# A minibinder interface with the HicB-like antitoxin

## Sequences and site

Target, the HicB-like antitoxin: MKTYSINVARDGKWWMVEIPEIDGLTQARRISEIEDMARSFIAVDTNTPISEVAVKIAKVKVGDLGDVAPRARKIVAERTAAEAAAAAALEDLTALARALTEAQVPVRDSAALLDVSPQRVSQLSNA

Starting design, a 93-residue minibinder: SAEEEAEVKAIQQELLDLYFRDPGKVLEIIRGLIDGGEFPPEVTAWLKSEHKFLKDLAEETAGKPVSPERKRPIRVFPRFVAKARVRHAAANQ

Predicted starting complex, target first:
């Protein structure tokens, strides 16, 4: 298995795909098709089974925006981390709401401690 | 082989020259390879994509100056078509 680095650029309605190692150039209509088109091109050009060809997108250039791939990766990573943090906070909130209810703390007092509604405490404790 | 690669390169240059003179003929050649149906599915899929791309490009550049940036993609595509033609010819022998 060999991995080729590919450079992607928007050009009109097409995504142009450059494969520098073999001086290759192909294209795709959708981002999701890029890897398949590049692998097919490489397989034919190098006379290699497509199952032995892998690709890695190095750049995604979009006009004056330049290479947007690092920025897109950073945004996705930030969102993923925020979602994980929110999920962890919900688990902690649920655990304490249940513990307070089991300790017979009135729902309105638990809600004040946790900064949520009394209805929310009931939902978390009964789930 | 070295002999196969030399033939591919010559065909590539002929196809490139033809595309600039008469893109319709290149499109017919690619369609013939697609319709011949003797290539693996992934090659046939790529040939269909190449056909669509070259047809769209020819329409976009009809009667217009072609920028140097647009000519660069055109210069490398015949290599793939030429390789497909050589494989097709070999498979039929």

The site combined a stretch of the target's strands, including Asp11, Trp14, Met16 and Leu25 to Gln27, with a helical surface carrying Ser40, Phe41, Val44 and Asp45. The binder lay against both through its helices 3 and 4. All structures and binding effects described here were computed, and none was measured. Each mutant was made from the incumbent, the best design up to that point, and compared with it.

## The Trp14 patch and the Asn47 edge

The first mutant carried Lys52Trp in binder helix 3, where the lysine had rested against target Trp14. The predicted verdict was essentially unchanged binding, and the starting design stayed the incumbent. The tryptophan kept the contact with Trp14 and also reached target Arg29. The aliphatic stem of lysine may already have supplied most of the useful packing here.

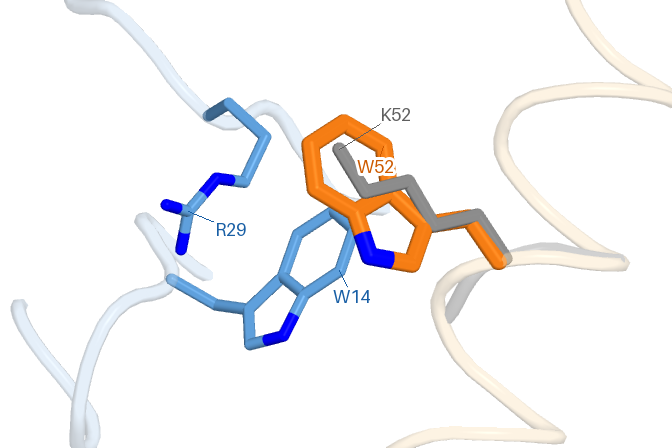
Lys52Trp beside target Trp14 and Arg29, with the old side chain in gray, the new one in orange and target residues in blue. Each close-up shows one of several predicted models, with close polar atoms joined by dashes; the text counts only contacts that most of the models share.

Arg87Ile replaced a helix 4 arginine that had hydrogen-bonded to the backbone of target Val44 and leaned on target Asn47. In this mutant, predicted binding was diminished. The complex could not be modelled reliably, so the new contacts were unknown. An isoleucine side chain is shorter and cannot donate a hydrogen bond, which made loss of the backbone link a plausible cause.

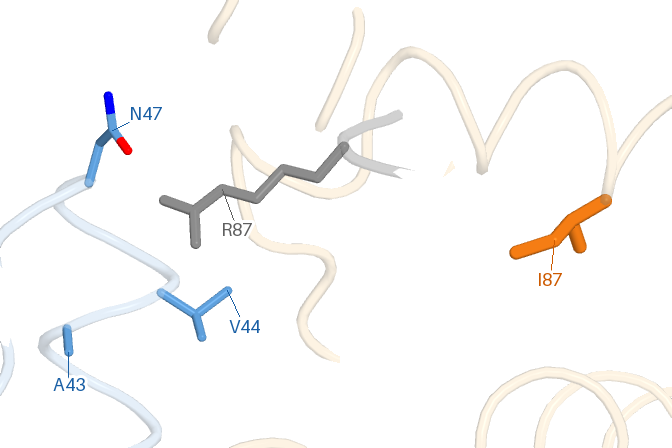
Arg87Ile laid onto the earlier design's pose, near target Ala43, Val44 and Asn47.

Asp56Lys reversed the charge of a helix 3 residue that had packed against target Lys13 and formed a salt bridge with it. Computed binding of the target deteriorated after the edit. No dependable bound arrangement emerged, but a lysine facing Lys13 would be expected to turn an attraction into a repulsion.

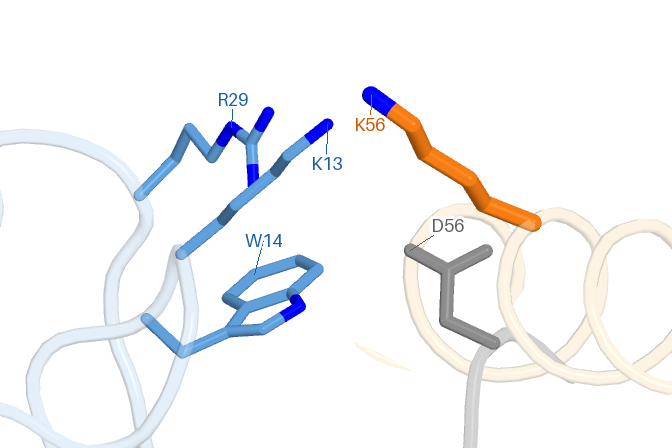
Asp56Lys with target Lys13, Trp14 and Arg29.

## The strands around Met16 and Asp11

Phe53Tyr added a hydroxyl to a helix 3 ring that had sat against target Trp14, Met16 and Gln27. Once the edit was in place, the binder was predicted to hold the target about as before, and the incumbent did not change. Tyrosine touched the same residues, although elsewhere binder Val43 lost contact with target Val44, and binder Pro73 with target Met16. The patch seemed to accept either ring and to gain nothing from the hydroxyl.

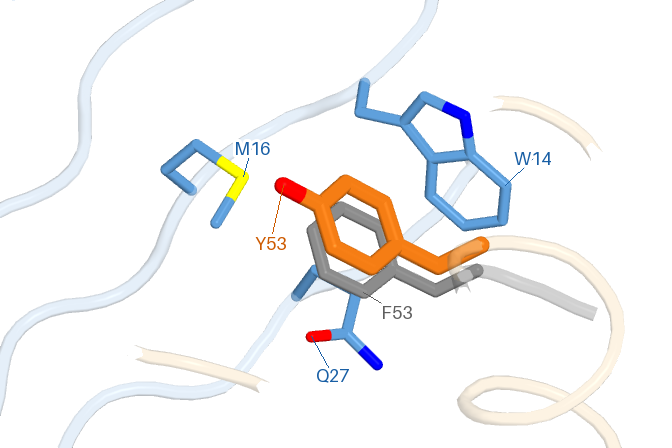
Phe53Tyr against target Trp14, Met16 and Gln27.

Phe53Lys exchanged the same ring for a flexible, positively charged chain. In terms of predicted binding, it made the binder far inferior to the incumbent. The binder's placement was too uncertain for contacts to be read. Lysine probably could not reproduce the broad, flat surface that phenylalanine and tyrosine offered to target Trp14 and Met16.

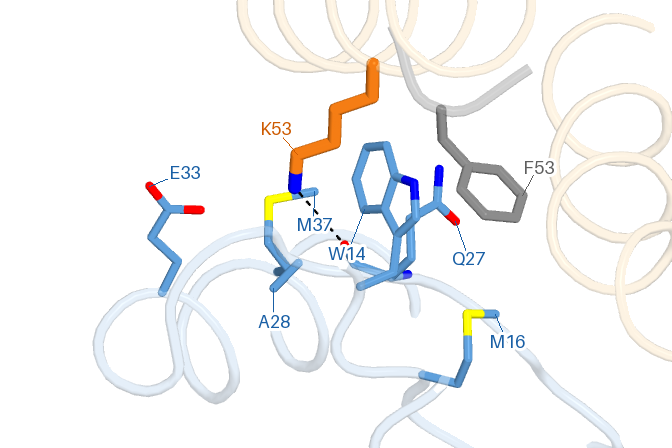
Phe53Lys among target residues including Trp14, Met16, Gln27 and Met37.

Arg70Asn put a short, neutral amide in helix 4, where the arginine had formed a salt bridge with target Asp11. The computed verdict was reduced binding. There was no trustworthy model of this complex to inspect, but asparagine has neither the charge nor the reach of arginine, and the pairing with Asp11 was presumably lost.

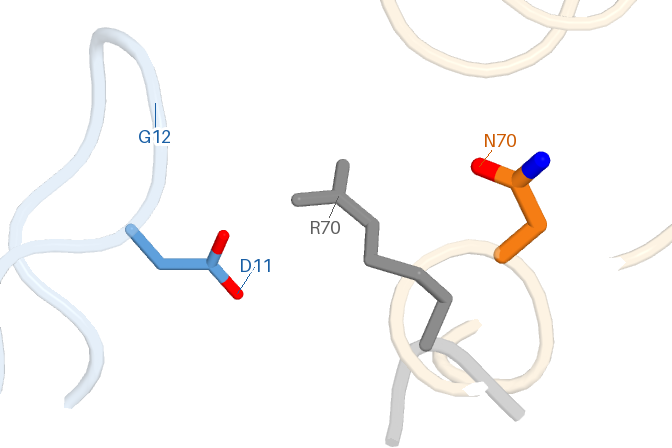
Arg70Asn near target Asp11 and Gly12.

Phe53Asp placed a small acid at the binder position whose ring had covered target Trp14, Met16 and Gln27. For this mutant, predicted binding was greatly diminished, and the bound geometry was again unresolved. Since both charges fared badly while tyrosine was tolerated, the likely problem was the loss of aromatic packing, together with the cost of drawing a charged group out of water onto a largely nonpolar patch.

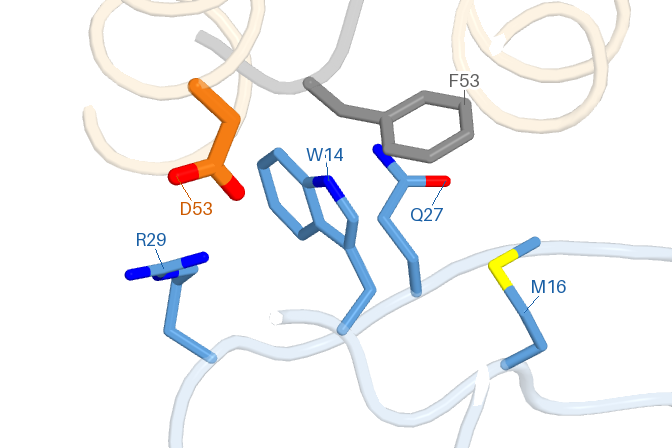
Phe53Asp with target Trp14, Met16, Gln27 and Arg29.

## Helix 4 along target Asp45 and Leu25

Arg79Pro removed a binder arginine that had been salt-bridged to target Asp45. Modelled binding deteriorated after this edit, and the binder could not be placed with confidence. Proline gives up the charge, and it also lacks the backbone amide hydrogen that a helix uses for its own bonding. Either effect could have contributed, and this mutant did not separate them.

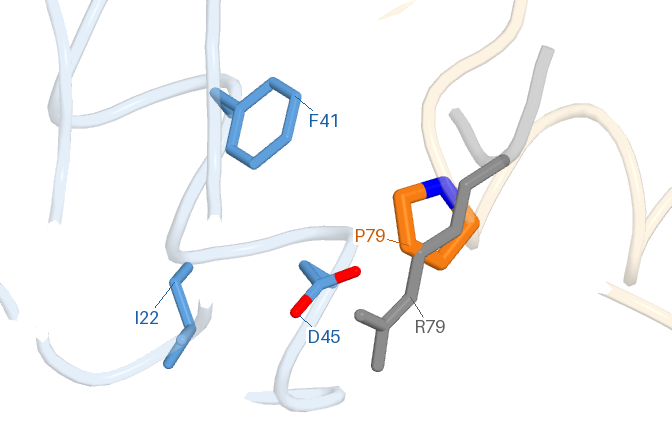
Arg79Pro near target Ile22, Phe41 and Asp45.

Arg87Pro introduced proline two turns further along, in place of the arginine that had met the target's Val44 backbone and Asn47. With this edit, the binder was expected to bind more loosely. No reliable structure was obtained. Helix strain was possible, but isoleucine had also lost ground here, so the missing arginine contacts were the simpler shared explanation.

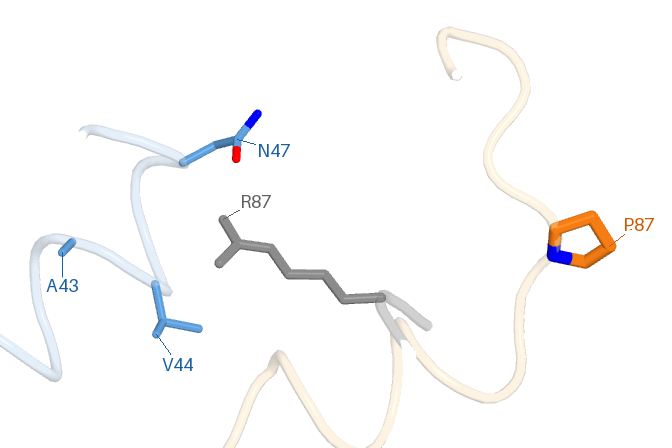
Arg87Pro laid onto the earlier design's pose, with target Ala43, Val44 and Asn47.

Val76Asn put a polar amide where the binder's valine had made only a packing contact with target Leu25. In terms of predicted binding, the edit made the binder superior to the starting design, and this mutant became the incumbent. Asn76 still lay against Leu25 and now hydrogen-bonded to its backbone. Elsewhere, binder Trp46 reached target Met37, binder Arg72 met target Glu18, and binder Arg79 bonded to the backbone of target Ile22, while binder Val43 parted from target Val44.

An exposed strand can offer backbone polar groups that valine's side chain cannot satisfy. Asparagine probably supplied a partner for them at little cost in space, though the neighbouring adjustments may also have helped.

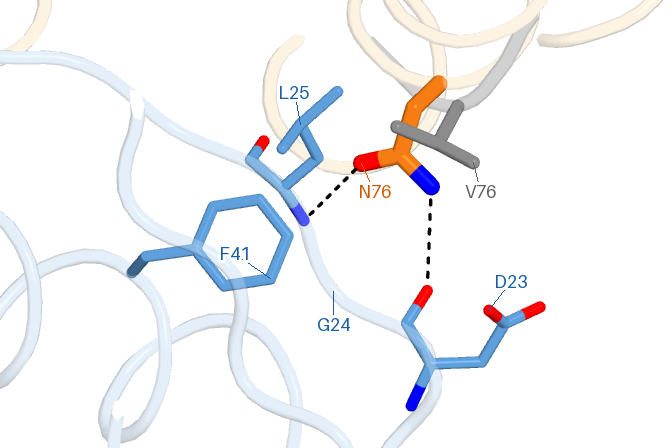
Val76Asn beside target Asp23, Gly24, Leu25 and Phe41.

Pro73Met, made on the Val76Asn design, replaced a helix 4 proline that touched target Leu25 in that model. Predicted binding improved after the edit, and Val76Asn+Pro73Met became the incumbent. The methionine extended across target Asp11, Met16 and Leu25. Binder Val43 regained target Val44, and binder Arg87 added a hydrogen bond to the backbone of target Asp45. Against that, binder Arg72 lost its packing with target Glu18 and a salt bridge to target Asp23, and binder Glu69 came close to the like-charged Asp11.

The longer, flexible side chain likely covered the nonpolar strand surface more fully. Removing proline may also have let the helix settle more comfortably.

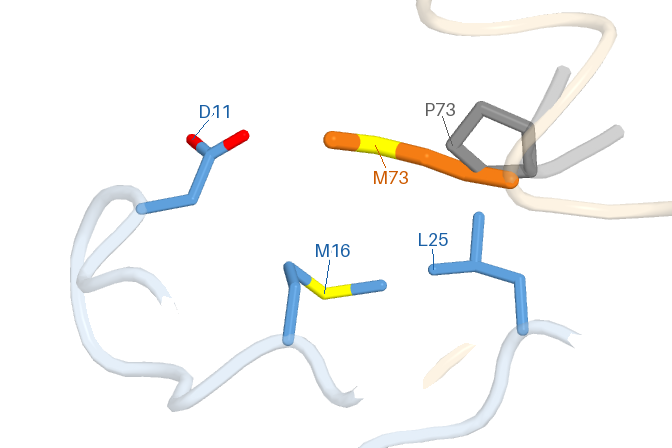
Pro73Met with target Asp11, Met16 and Leu25.

Arg79Ile changed an arginine that by now hydrogen-bonded to the backbone of target Ile22 and Asp23 as well as pairing with target Asp45. The verdict from the prediction was reduced binding. Isoleucine only grazed Asp45. Binder Arg75 picked up a salt bridge to target Asp23, and binder Met73 slipped off target Leu25. Taken with the proline mutant, this suggested that position 79 depended on arginine's reach, charge and hydrogen bonding, and that a new salt bridge nearby was not enough to compensate.

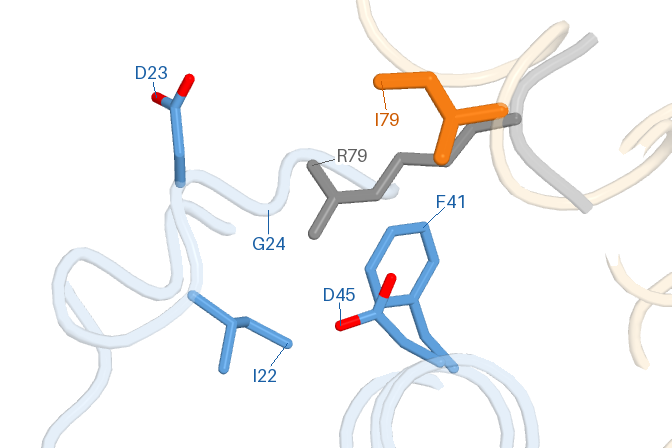
Arg79Ile among target Ile22, Asp23, Gly24, Phe41 and Asp45.

Arg87Gln substituted a neutral polar chain for the binder arginine, which in this incumbent bonded to the backbone of target Val44 and Asp45 and lay against Asn47. The mutant's computed binding was diminished. Glutamine made neither backbone bond and only brushed Asn47. Backbone carbonyls near the end of a helix are good partners for a positively charged donor, and glutamine, though able to donate hydrogen bonds, was probably too short or too weakly attracted.

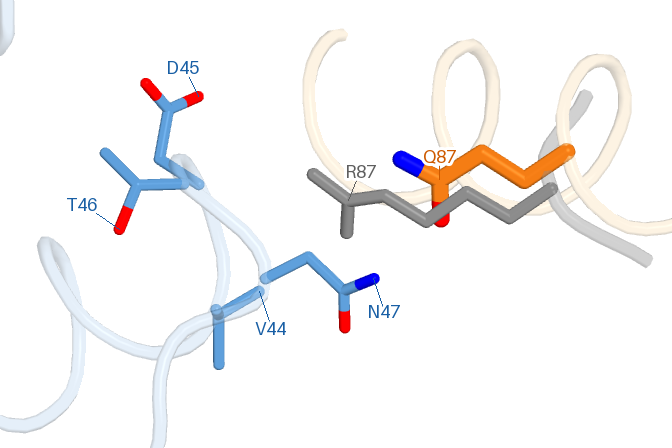
Arg87Gln near target Val44, Asp45, Thr46 and Asn47.

## The target's Ser40 to Ile50 stretch and Asp11

Val43Phe enlarged a nonpolar helix 3 residue that had rested on target Val44. Once phenylalanine was in place, the binder was predicted to bind more loosely. The ring touched the same Val44 and found no further partner. The contacts did not explain the decline, although a bulky ring may have fitted awkwardly in a place suited to valine.

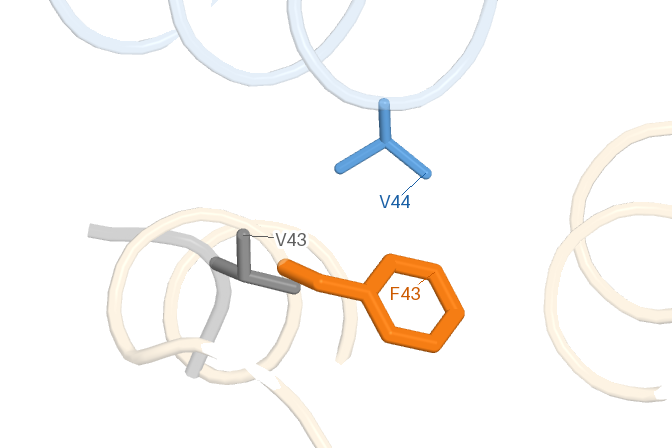
Val43Phe next to target Val44.

Glu69Ser removed the helix 4 negative charge that had been sitting close to target Asp11. In terms of modelled binding, it left the binder inferior to the incumbent. Serine hydrogen-bonded to Asp11, binder Ser49 bonded to target Gln27, and binder Arg72 recovered its salt bridge with target Asp23. However, binder Trp46 came away from target Met37 and Ser40, and binder Phe53 from target Met16. The lost aromatic packing on helix 3 may have outweighed the polar gains, so an apparent local repair had to be judged across the whole interface.

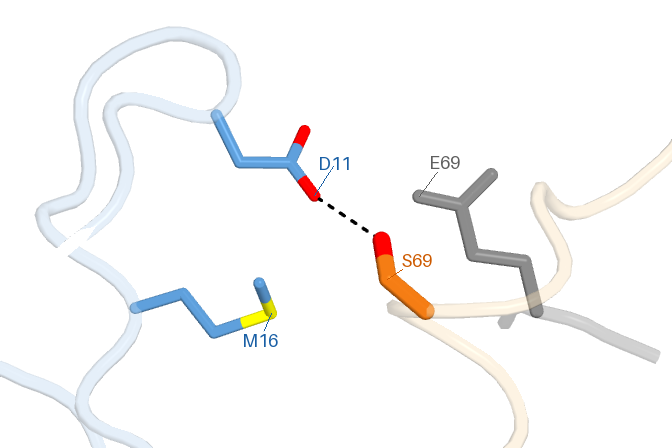
Glu69Ser with target Asp11 and Met16.

Glu42His altered a helix 3 residue that had touched target Ile50 and hydrogen-bonded through its own backbone to target Ser40. The predicted verdict was improved binding, and Val76Asn+Pro73Met+Glu42His became the incumbent. Histidine kept those contacts and also packed against Ser40, while binder Val43 lost target Val44 and binder Met73 lost target Asp11. A compact, mostly neutral ring plausibly suited the surface at Ser40 and Ile50 better than a carboxylate, though the visible change in contacts was modest.

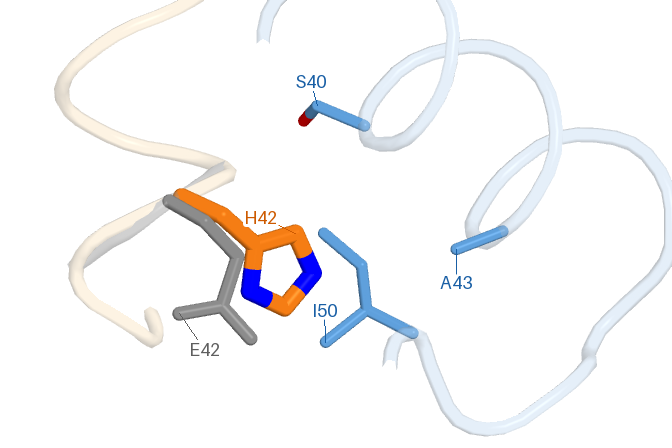
Glu42His beside target Ser40, Ala43 and Ile50.

Arg87Val, made on that incumbent, put a small branched residue where the binder's arginine still held the backbone of target Val44 and Asp45 and touched Asn47. In this mutant, predicted binding was sharply diminished. Valine scarcely reached Asn47, and binder Arg79 lost its packing against target Phe41. As with the other replacements here, losing the backbone hydrogen bonds was the likely cause. Valine's short reach and poor fit in helices may have deepened the loss, but the other replacements had been made on different incumbents.

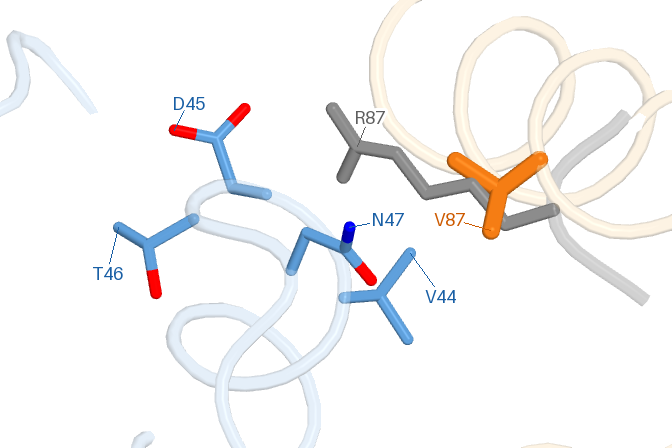
Arg87Val near target Val44, Asp45, Thr46 and Asn47.

## The whole interface

The best design overall was Glu42His+Pro73Met+Val76Asn. Its predicted binding was far better than that of the starting design, and its interface was modelled with confidence.

Final sequence: SAEEEAEVKAIQQELLDLYFRDPGKVLEIIRGLIDGGEFPPHVTAWLKSEHKFLKDLAEETAGKPVSPERKRMIRNFPRFVAKARVRHAAANQ

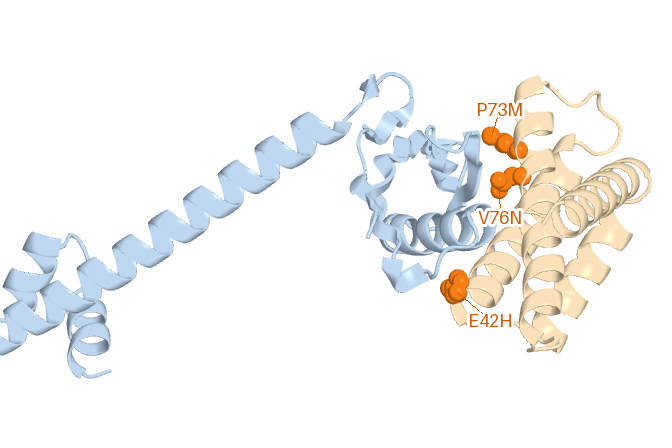
The whole final complex, with the target in pale blue, the binder in pale orange and the side chains of Glu42His+Pro73Met+Val76Asn as orange spheres.

The predictions favored a binder that covered the target's nonpolar surfaces and met its exposed backbone with hydrogen bonds. Over the strands, that meant an aromatic ring at binder position 53 against target Trp14 and Met16, a flexible nonpolar chain such as methionine at 73 across Met16 and Leu25, and asparagine at 76 for the Leu25 backbone. On the helical surface, histidine was preferred to glutamate at binder position 42. Binder Trp46 and Phe80 both lay against target Phe41, though neither was varied.

Around this core, the predictions favored an acid at binder position 56 for target Lys13, and arginines at 70 for target Asp11, at 79 for target Asp45 and the Ile22 and Asp23 backbone, and at 87 for the backbone of target Val44 and Asp45. Extra bulk brought no predicted benefit at binder position 52 and was a liability at 43. The changes to avoid, by the same predictions, were a charge at 53, a charge reversal at 56, serine at 69, and shorter, uncharged residues in place of the arginines at 70, 79 and 87.